The target was serine acetyltransferase from Pseudomonadota.

Target sequence: MSFIALRRGVWRYNMPRILHITRTLLIGRASARISLLVTLMQEARRRRYSLLARWCASRLERYGNYISPHAKIGRRLKLPHPTSIVIGEGVIIGDDVTIYQNVTLGGRVLGDWKKGNYPEIAENTVIFAGAVIVGKVRIGRNCVVGANSVVTANIPDNATAVGAPARIIKIKAEAQKET

Starting minibinder sequence: DDDDDDDDDDIVRDAFEAMDALGDENGVSDPDERIELVLEEAAAESAEIDPELAEEFRRLLELIRSR

Here is the predicted structure of the unmutated complex.
């Protein structure tokens, strides 16, 4: 049995996945391309595909986004308008987070990346355009961070925070099955 | 009516699992070499059936090689 025969079986099974990635990167819409680049970069880093991870980071920079391959980003990140987004090296982002344009997630002071002082954003949170979230802060799940807000303190689950400095203006109760 | 899109996270994970399997089959352990193997093999396998698809794989490989 030749290597060619074995490889053809593998290719037929996996070709659609590889084709989707290829076409998105070559001819996809910019927002889809950028979202895929972030996902690809994260998986490449986890699997130690270092050339690909660096290439993804470089391509994201060409689109005006500075997203560290060392950030830990969860599934289904949504970037509706992916421009001028900064996500620093130690940032942690949960699943189903939405990040609008001109958002900065990073250190509060120079050198914070060495000290581990990075934001953590829990799942289902929406961060609106121009928000700045810096330092060692946790944004809870199901939060809304308003446009142009500056967050330097923790935000509890289900909260809406706005302003510079940000203040909590609303906390929603979670739905519960049977009290 | 919005269709559920394929989850990019699943597509990417499946593609990397396939690359790792193909690399194992061919004795290629270096992750960066595995990408070249995969895209070269995709281009070669497509060449007689769909030459435009073969060129797409080659273009992506060239983009990845360029900095």
């Amino acid at each position: 049995m030749s290597f060619i025969a074995l490889r053809r079986g593998v290719w037929r099974y996996n070709m659609p996945r590889i084709l989707h990635i290829t076409r998105t990167l070559l001819i996809g819409r910019a927002s889809a391309r950028i979202s895929l680049l972030v996902t690809l970069m994260q998986e490449a880093r986890r699997r130690r595909y270092s050339l690909l991870a660096r290439w993804c980071a470089s391509r994201l920079e060409r689109y005006g986004n500075y997203i560290s391959p060392h950030a830990k980003i969860g599934r289904r990140l949504k970037l509706p308008h992916p421009t001028s987004i900064v996500i620093g090296e130690g940032v942690i982002i949960g699943d189903d987070v939405t990040i609008y344009q001109n958002v900065t997630l990073g250190g509060r002071v120079l050198g914070d990346w060495k000290k581990g002082n990075y934001p953590e954003i829990a799942e289902n949170t929406v961060i609106f355009a121009g928000a700045v979230i810096v330092g060692k802060v946790r944004i809870g799940r199901n939060c809304v961070v308003g446009a142009n807000s500056v967050v330097t303190a923790n935000i509890p689950d289900n909260a809406t925070a706005v302003g510079a400095p940000a203040r909590i203006i609303k906390i929603k109760a979670e739905a519960q099955k049977e009290t | 009516d919005d269709d559920d899109d394929d989850d990019d996270d699943d597509i990417v994970r499946d593609a990397f699992e396939a690359m790792d399997a193909l690399g194992d089959e061919n004795g290629v352990s270096d992750p960066d070499e595995r990408i070249e193997l995969v895209l070269e093999e995709a281009a070669a396998e497509s060449a007689e059936i769909d030459p435009e698809l073969a060129e797409e794989f080659r273009r992506l490989l060239e983009l990845i090689r360029s900095r």

Every structure and binding outcome described here came from prediction, and none from measurement.

The first mutant carried I11A, in the binder's first helix, where the isoleucine had rested against target residues R17, H20 and I21. Computed binding went down. Alanine reached only R17, so the longer hydrophobic side chain was probably needed to cover this stretch of target helix. The starting design remained the baseline.

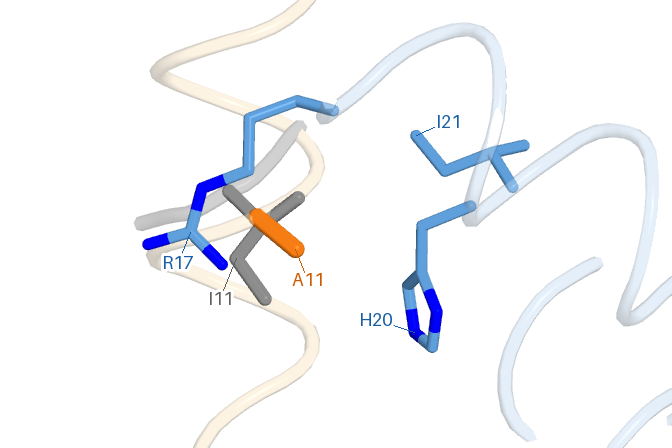
I11A beside target residues R17, H20 and I21, with the old side chain in gray, the new one in orange and the target's residues in blue. In every panel, a dashed line is a polar contact in that particular model; the text counts only contacts that most of the models share.

Further along that helix, F16N replaced a ring lodged among the target's L40, E43, A44, R47, Y49 and L52. Computed binding fell sharply, and the edit was dropped. The mutant could not be placed on the target with confidence, leaving no reliable contacts to examine. A small polar amide was presumably a poor substitute for a ring that had filled a largely nonpolar site.

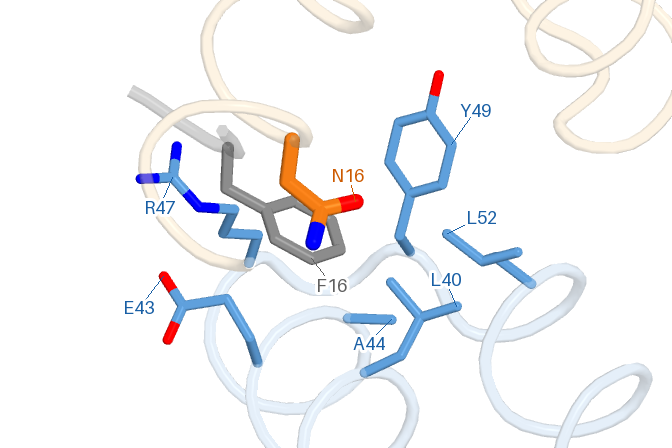
F16N with target residues L40, E43, A44, R47, Y49 and L52.

In the binder's second helix, A42G removed a methyl group that had touched target W11. Computed binding held roughly steady, so the baseline stayed. Glycine only grazed the target's W11 and M15, suggesting that the methyl group had contributed little.

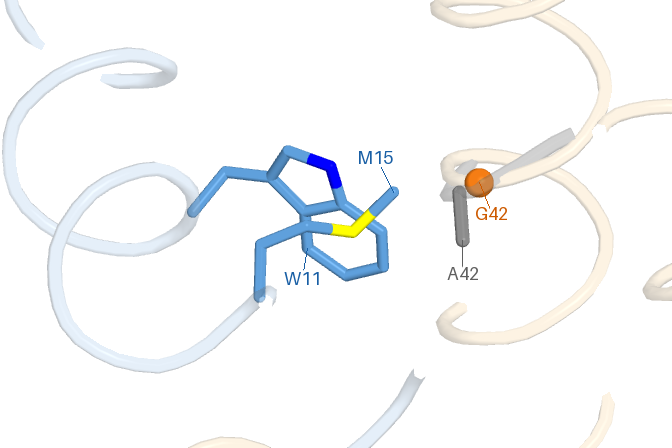
A42G with target residues W11 and M15.

R13L took away a first-helix arginine that had sat close to another positive charge, target R75. This made little difference to computed binding and was not kept. The leucine lay against target E43. Relieving the repulsion might have been expected to help, but flexible arginines can turn away from each other, and the penalty may have been small.

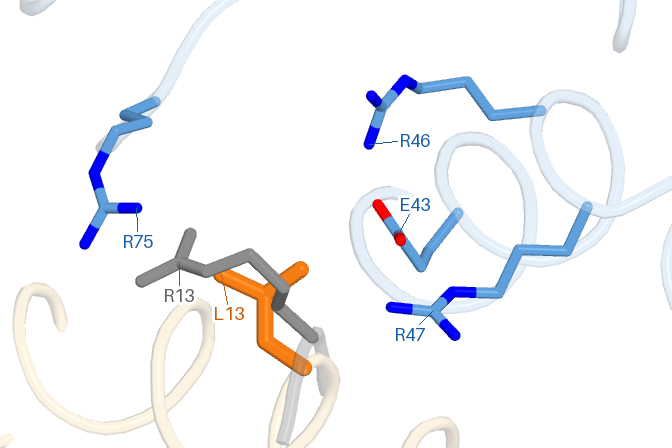
R13L with target residues E43, R46, R47 and R75.

E56L altered the binder's third helix, where the glutamate had leaned on target L26 and R23 and formed a salt bridge with the latter. Computed binding went up, and this mutant became the baseline. Leucine kept the L26 contact and gave up R23, while binder E45 and L63 gained contacts with target M15 and R59, respectively. A nonpolar partner for L26 was probably worth more than the salt bridge, since water competes strongly for exposed charges.

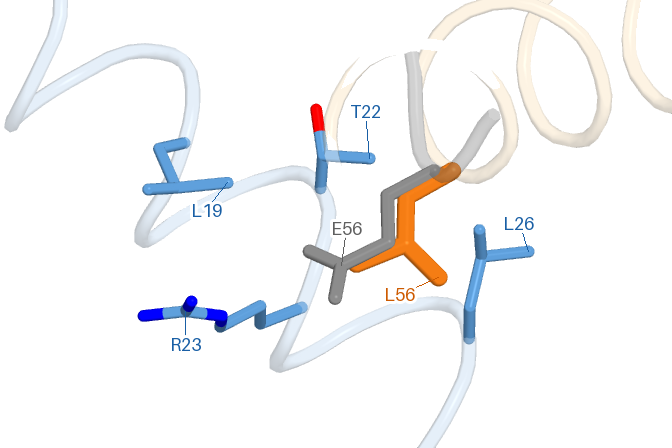
E56L with target residues L19, T22, R23 and L26.

On that background, V38F changed a second-helix valine whose partner in the baseline was target W11. Computed binding rose. The phenylalanine touched both W11 and I18 of the target, and binder S46 came against target M15, although a few contacts elsewhere were lost. The larger ring probably filled the space between the tryptophan and isoleucine more completely. V38F/E56L was carried forward as the baseline.

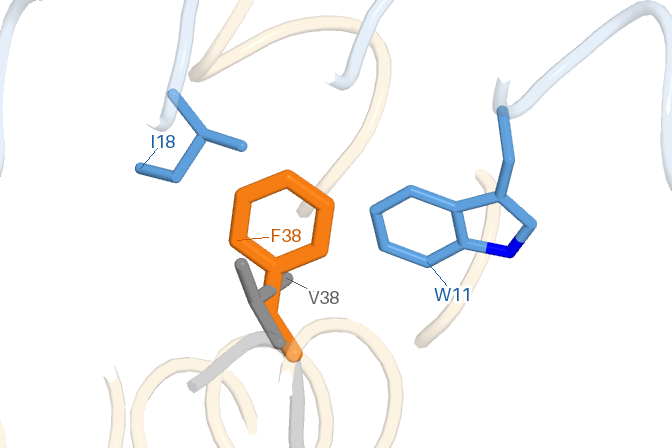
V38F with target residues W11 and I18.

A turn further along, E41Y replaced a glutamate that also lay against target W11. Computed binding was essentially unchanged, and the edit was set aside. Tyrosine contacted the target's F3, A5, L6 and W11 and hydrogen-bonded to the backbone of L6. However, binder F38 lost W11, and binder S46 and F57 lost M15, so the new contacts may simply have been traded for old ones.

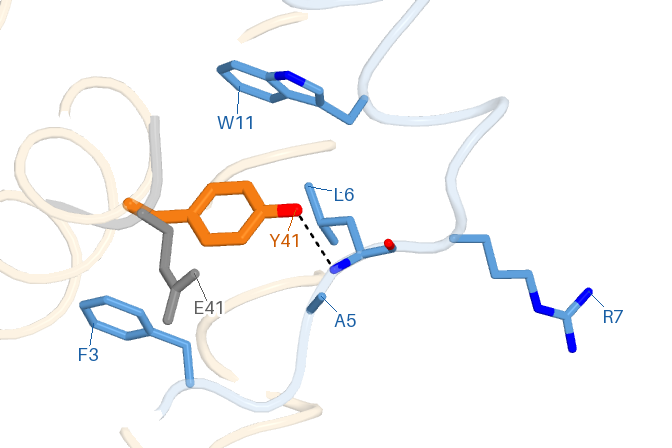
E41Y with target residues F3, A5, L6, R7 and W11.

D14Y removed a first-helix aspartate that had formed a salt bridge with target R17, lain against it, and hydrogen-bonded to target Y13. A large drop in computed binding followed, and the baseline stood. The tyrosine instead touched target V10, N14 and I18, while binder D8 and I11 both lost target H20. The aspartate's charge and compact shape had probably helped to seat this helix in a way the ring could not.

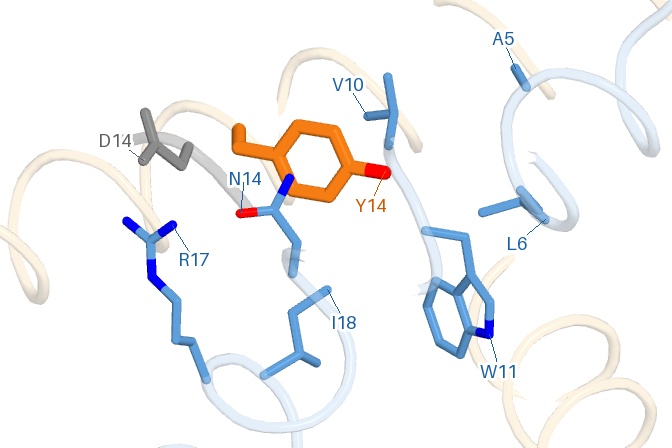
D14Y with target residues including V10, N14, R17 and I18.

In the third helix, L60V shortened a leucine that had been in contact with target T22 and L25. Computed binding went down steeply, and the mutant was discarded. Valine made no lasting contact with the target, and binder F57 lost target L19. Being nonpolar was apparently not enough here without the reach of leucine; valine is also less favorable in a helix.

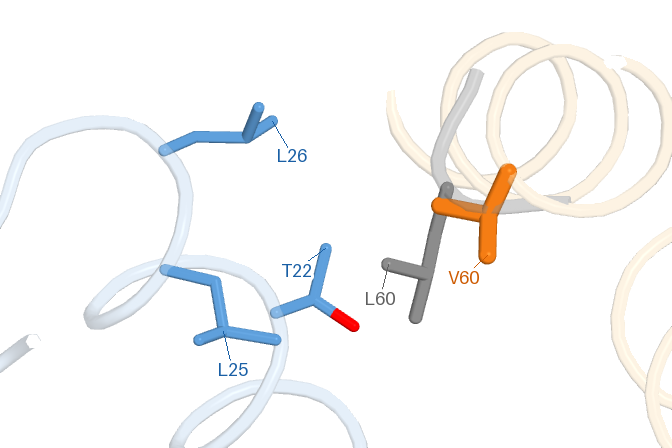
L60V with target residues T22, L25 and L26.

L53F enlarged another third-helix leucine, one that had rested on target L19. Computed binding stayed about level, so leucine was retained. The ring met the same L19 and found no further partner, suggesting that either hydrophobic side chain could supply this contact.

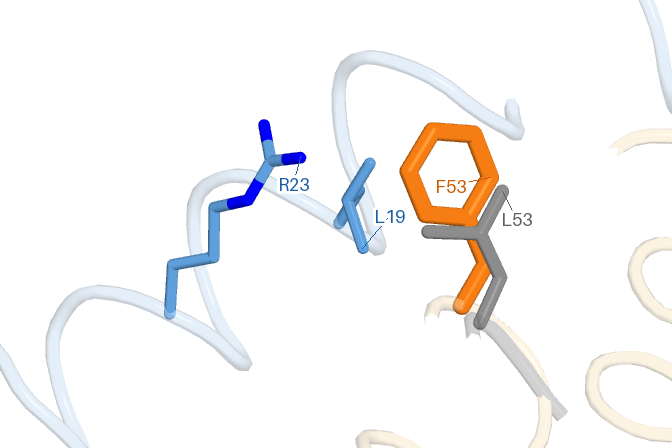
L53F with target residues L19 and R23.

E45K reversed a charge in the second helix, where the glutamate had paired with target R8 and touched target W11. There was no clear change in computed binding, and the baseline was kept. Lysine preserved the W11 contact without the salt bridge, which therefore seemed to have added little.

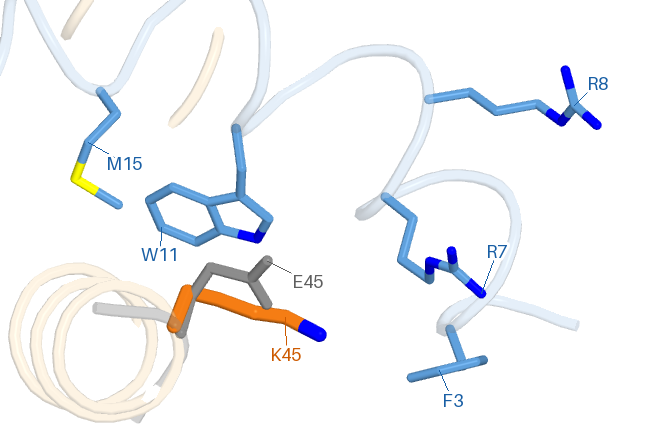
E45K with target residues F3, R7, R8, W11 and M15.

M19Y exchanged a first-helix methionine that had lain against target Y49. Computed binding dropped far below the baseline, and the edit was abandoned. Tyrosine touched target I18 as well as Y49, but binder D14 lost its hydrogen bond to target Y13, and binder S46 and F57 lost target M15 and L19, respectively. The rigid ring may have shifted the fit where flexible methionine had adapted to it.

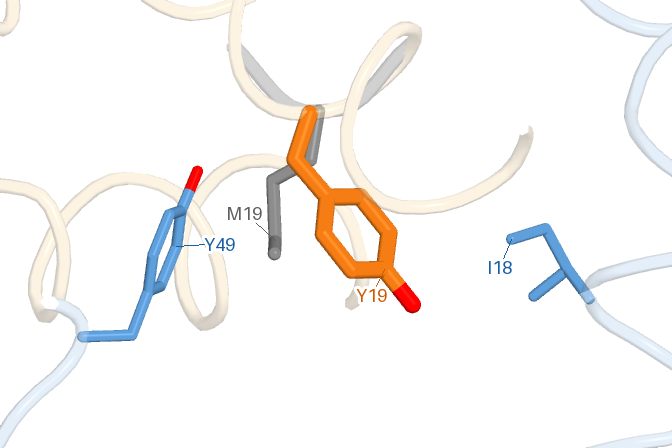
M19Y with target residues I18 and Y49.

R34E reversed the charge of a second-helix arginine that had also rested on target Y49. The fall in computed binding was large, so arginine stayed. Glutamate hydrogen-bonded to Y49 instead of lying against it, and the binder's D14 and S46 lost their contacts with the target's Y13 and M15. Arginine's long side chain may have covered the ring better, though the contacts did not fully explain so large a loss.

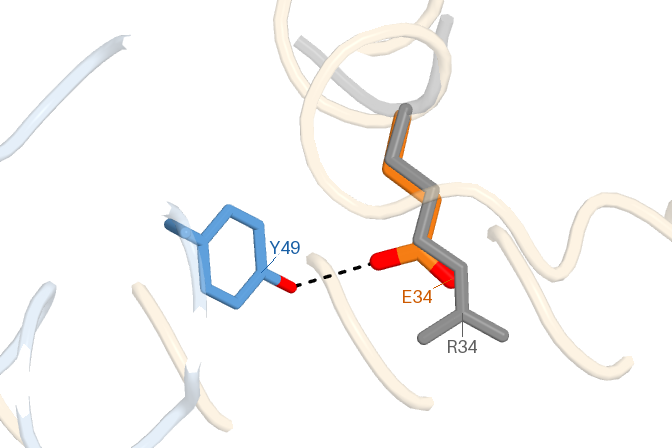
R34E with target residue Y49.

Near the end of the third helix, I64F replaced an isoleucine that had touched target W55. Computed binding hardly moved, and the edit was not adopted. Phenylalanine reached the target's L51 and L52 as well as W55, but binder R67 lost W55 and binder L63 lost its backbone hydrogen bond to it. These changes may have offset each other.

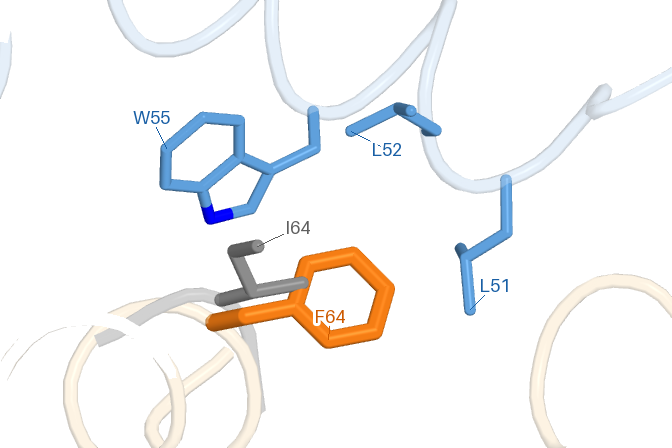
I64F with target residues L51, L52 and W55.

E48Q neutralized a second-helix glutamate that had only brushed target R8. Computed binding remained comparable to that of the baseline, which was kept. The glutamine formed a hydrogen bond with R8, but such a bond at the rim of an interface probably offered little over bonding to water.

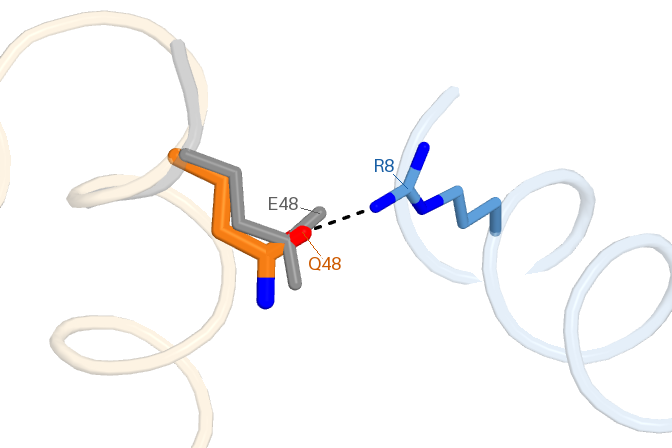
E48Q with target residue R8.

L60R returned to the binder leucine that sat against target T22 and L25. Computed binding declined sharply, and leucine was again retained. The arginine lay against target W55 instead, and binder F57 lost target L19 and T22. Together with L60V, this suggested that the site needed both adequate length and a nonpolar tip, and that L60 helped to hold the neighboring F57 in place.

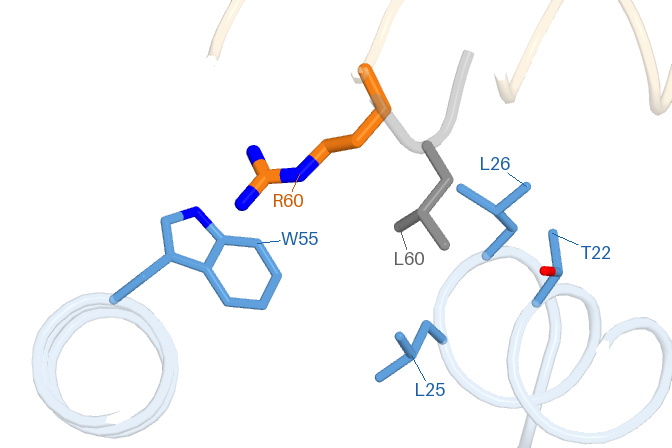
L60R with target residues T22, L25, L26 and W55.

E17D shortened a first-helix acid that had formed a salt bridge with target R47. The mutant matched the baseline closely in computed binding and was not taken forward. Aspartate made the same bridge, probably because the long arginine could accommodate either length.

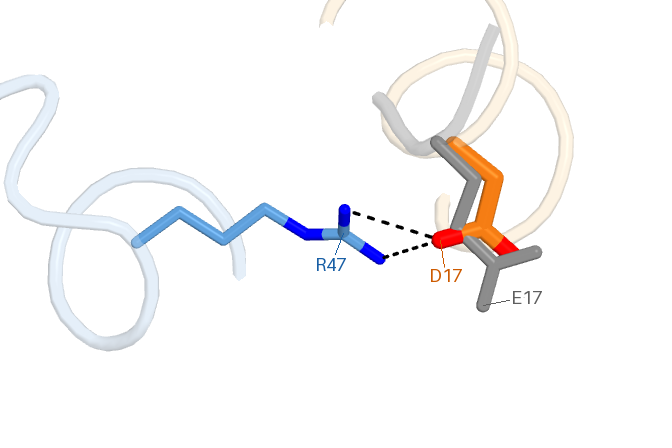
E17D with target residue R47.

R67K changed the binder's C-terminal residue, which had lain against target L51 and W55. Computed binding was little affected, leaving the baseline as it was. Lysine made only glancing contact with the target's W55, S58 and R62, so the arginine's contacts were probably dispensable.

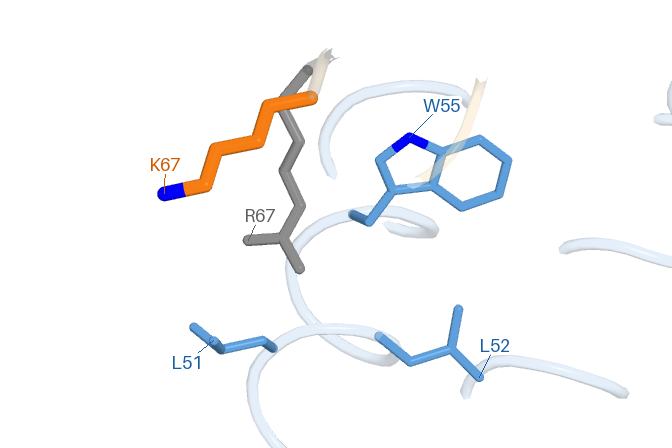
R67K with target residues L51, L52 and W55.

The best design overall was V38F/E56L, whose computed binding was far above that of the starting design and whose interface was predicted with confidence.

Final minibinder sequence: DDDDDDDDDDIVRDAFEAMDALGDENGVSDPDERIELFLEEAAAESAEIDPELAELFRRLLELIRSR

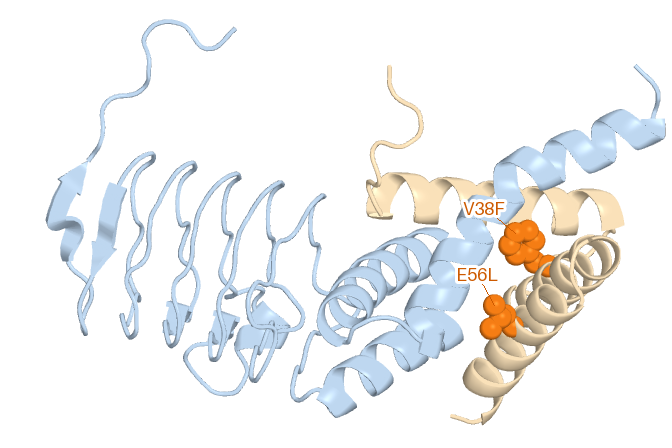
The final complex, with the target in pale blue, the binder in pale orange and the side chains that differ from the start as orange spheres.

Taken together, the predictions favored well-fitted hydrophobic side chains against the target's helices. On the binder, these were phenylalanine at 16 for the site around target A44, Y49 and L52; isoleucine at 11 for R17, H20 and I21; phenylalanine at 38 for W11 and I18; leucine at 56 for L26; and leucine at 60 for T22 and L25. Target Y49 was best served by the long, flexible side chains of binder M19 and R34. Binder D14 was the acid that appeared to matter, pairing with target R17 and Y13, whereas the salt bridges from binder positions 45 and 56 could be given up. Binder positions 13, 17, 41, 42, 45, 48, 53, 64 and 67 tolerated the edits tried without gaining from them.

The predictions argued against shrinking binder positions 11, 16 or 60, placing a polar side chain at 16 or a charged one at 60, introducing tyrosine at 14 or 19, and putting an acid at 34. Added contacts alone did not ensure higher computed binding: a larger ring was favored at 38, but elsewhere it brought no gain or a large loss.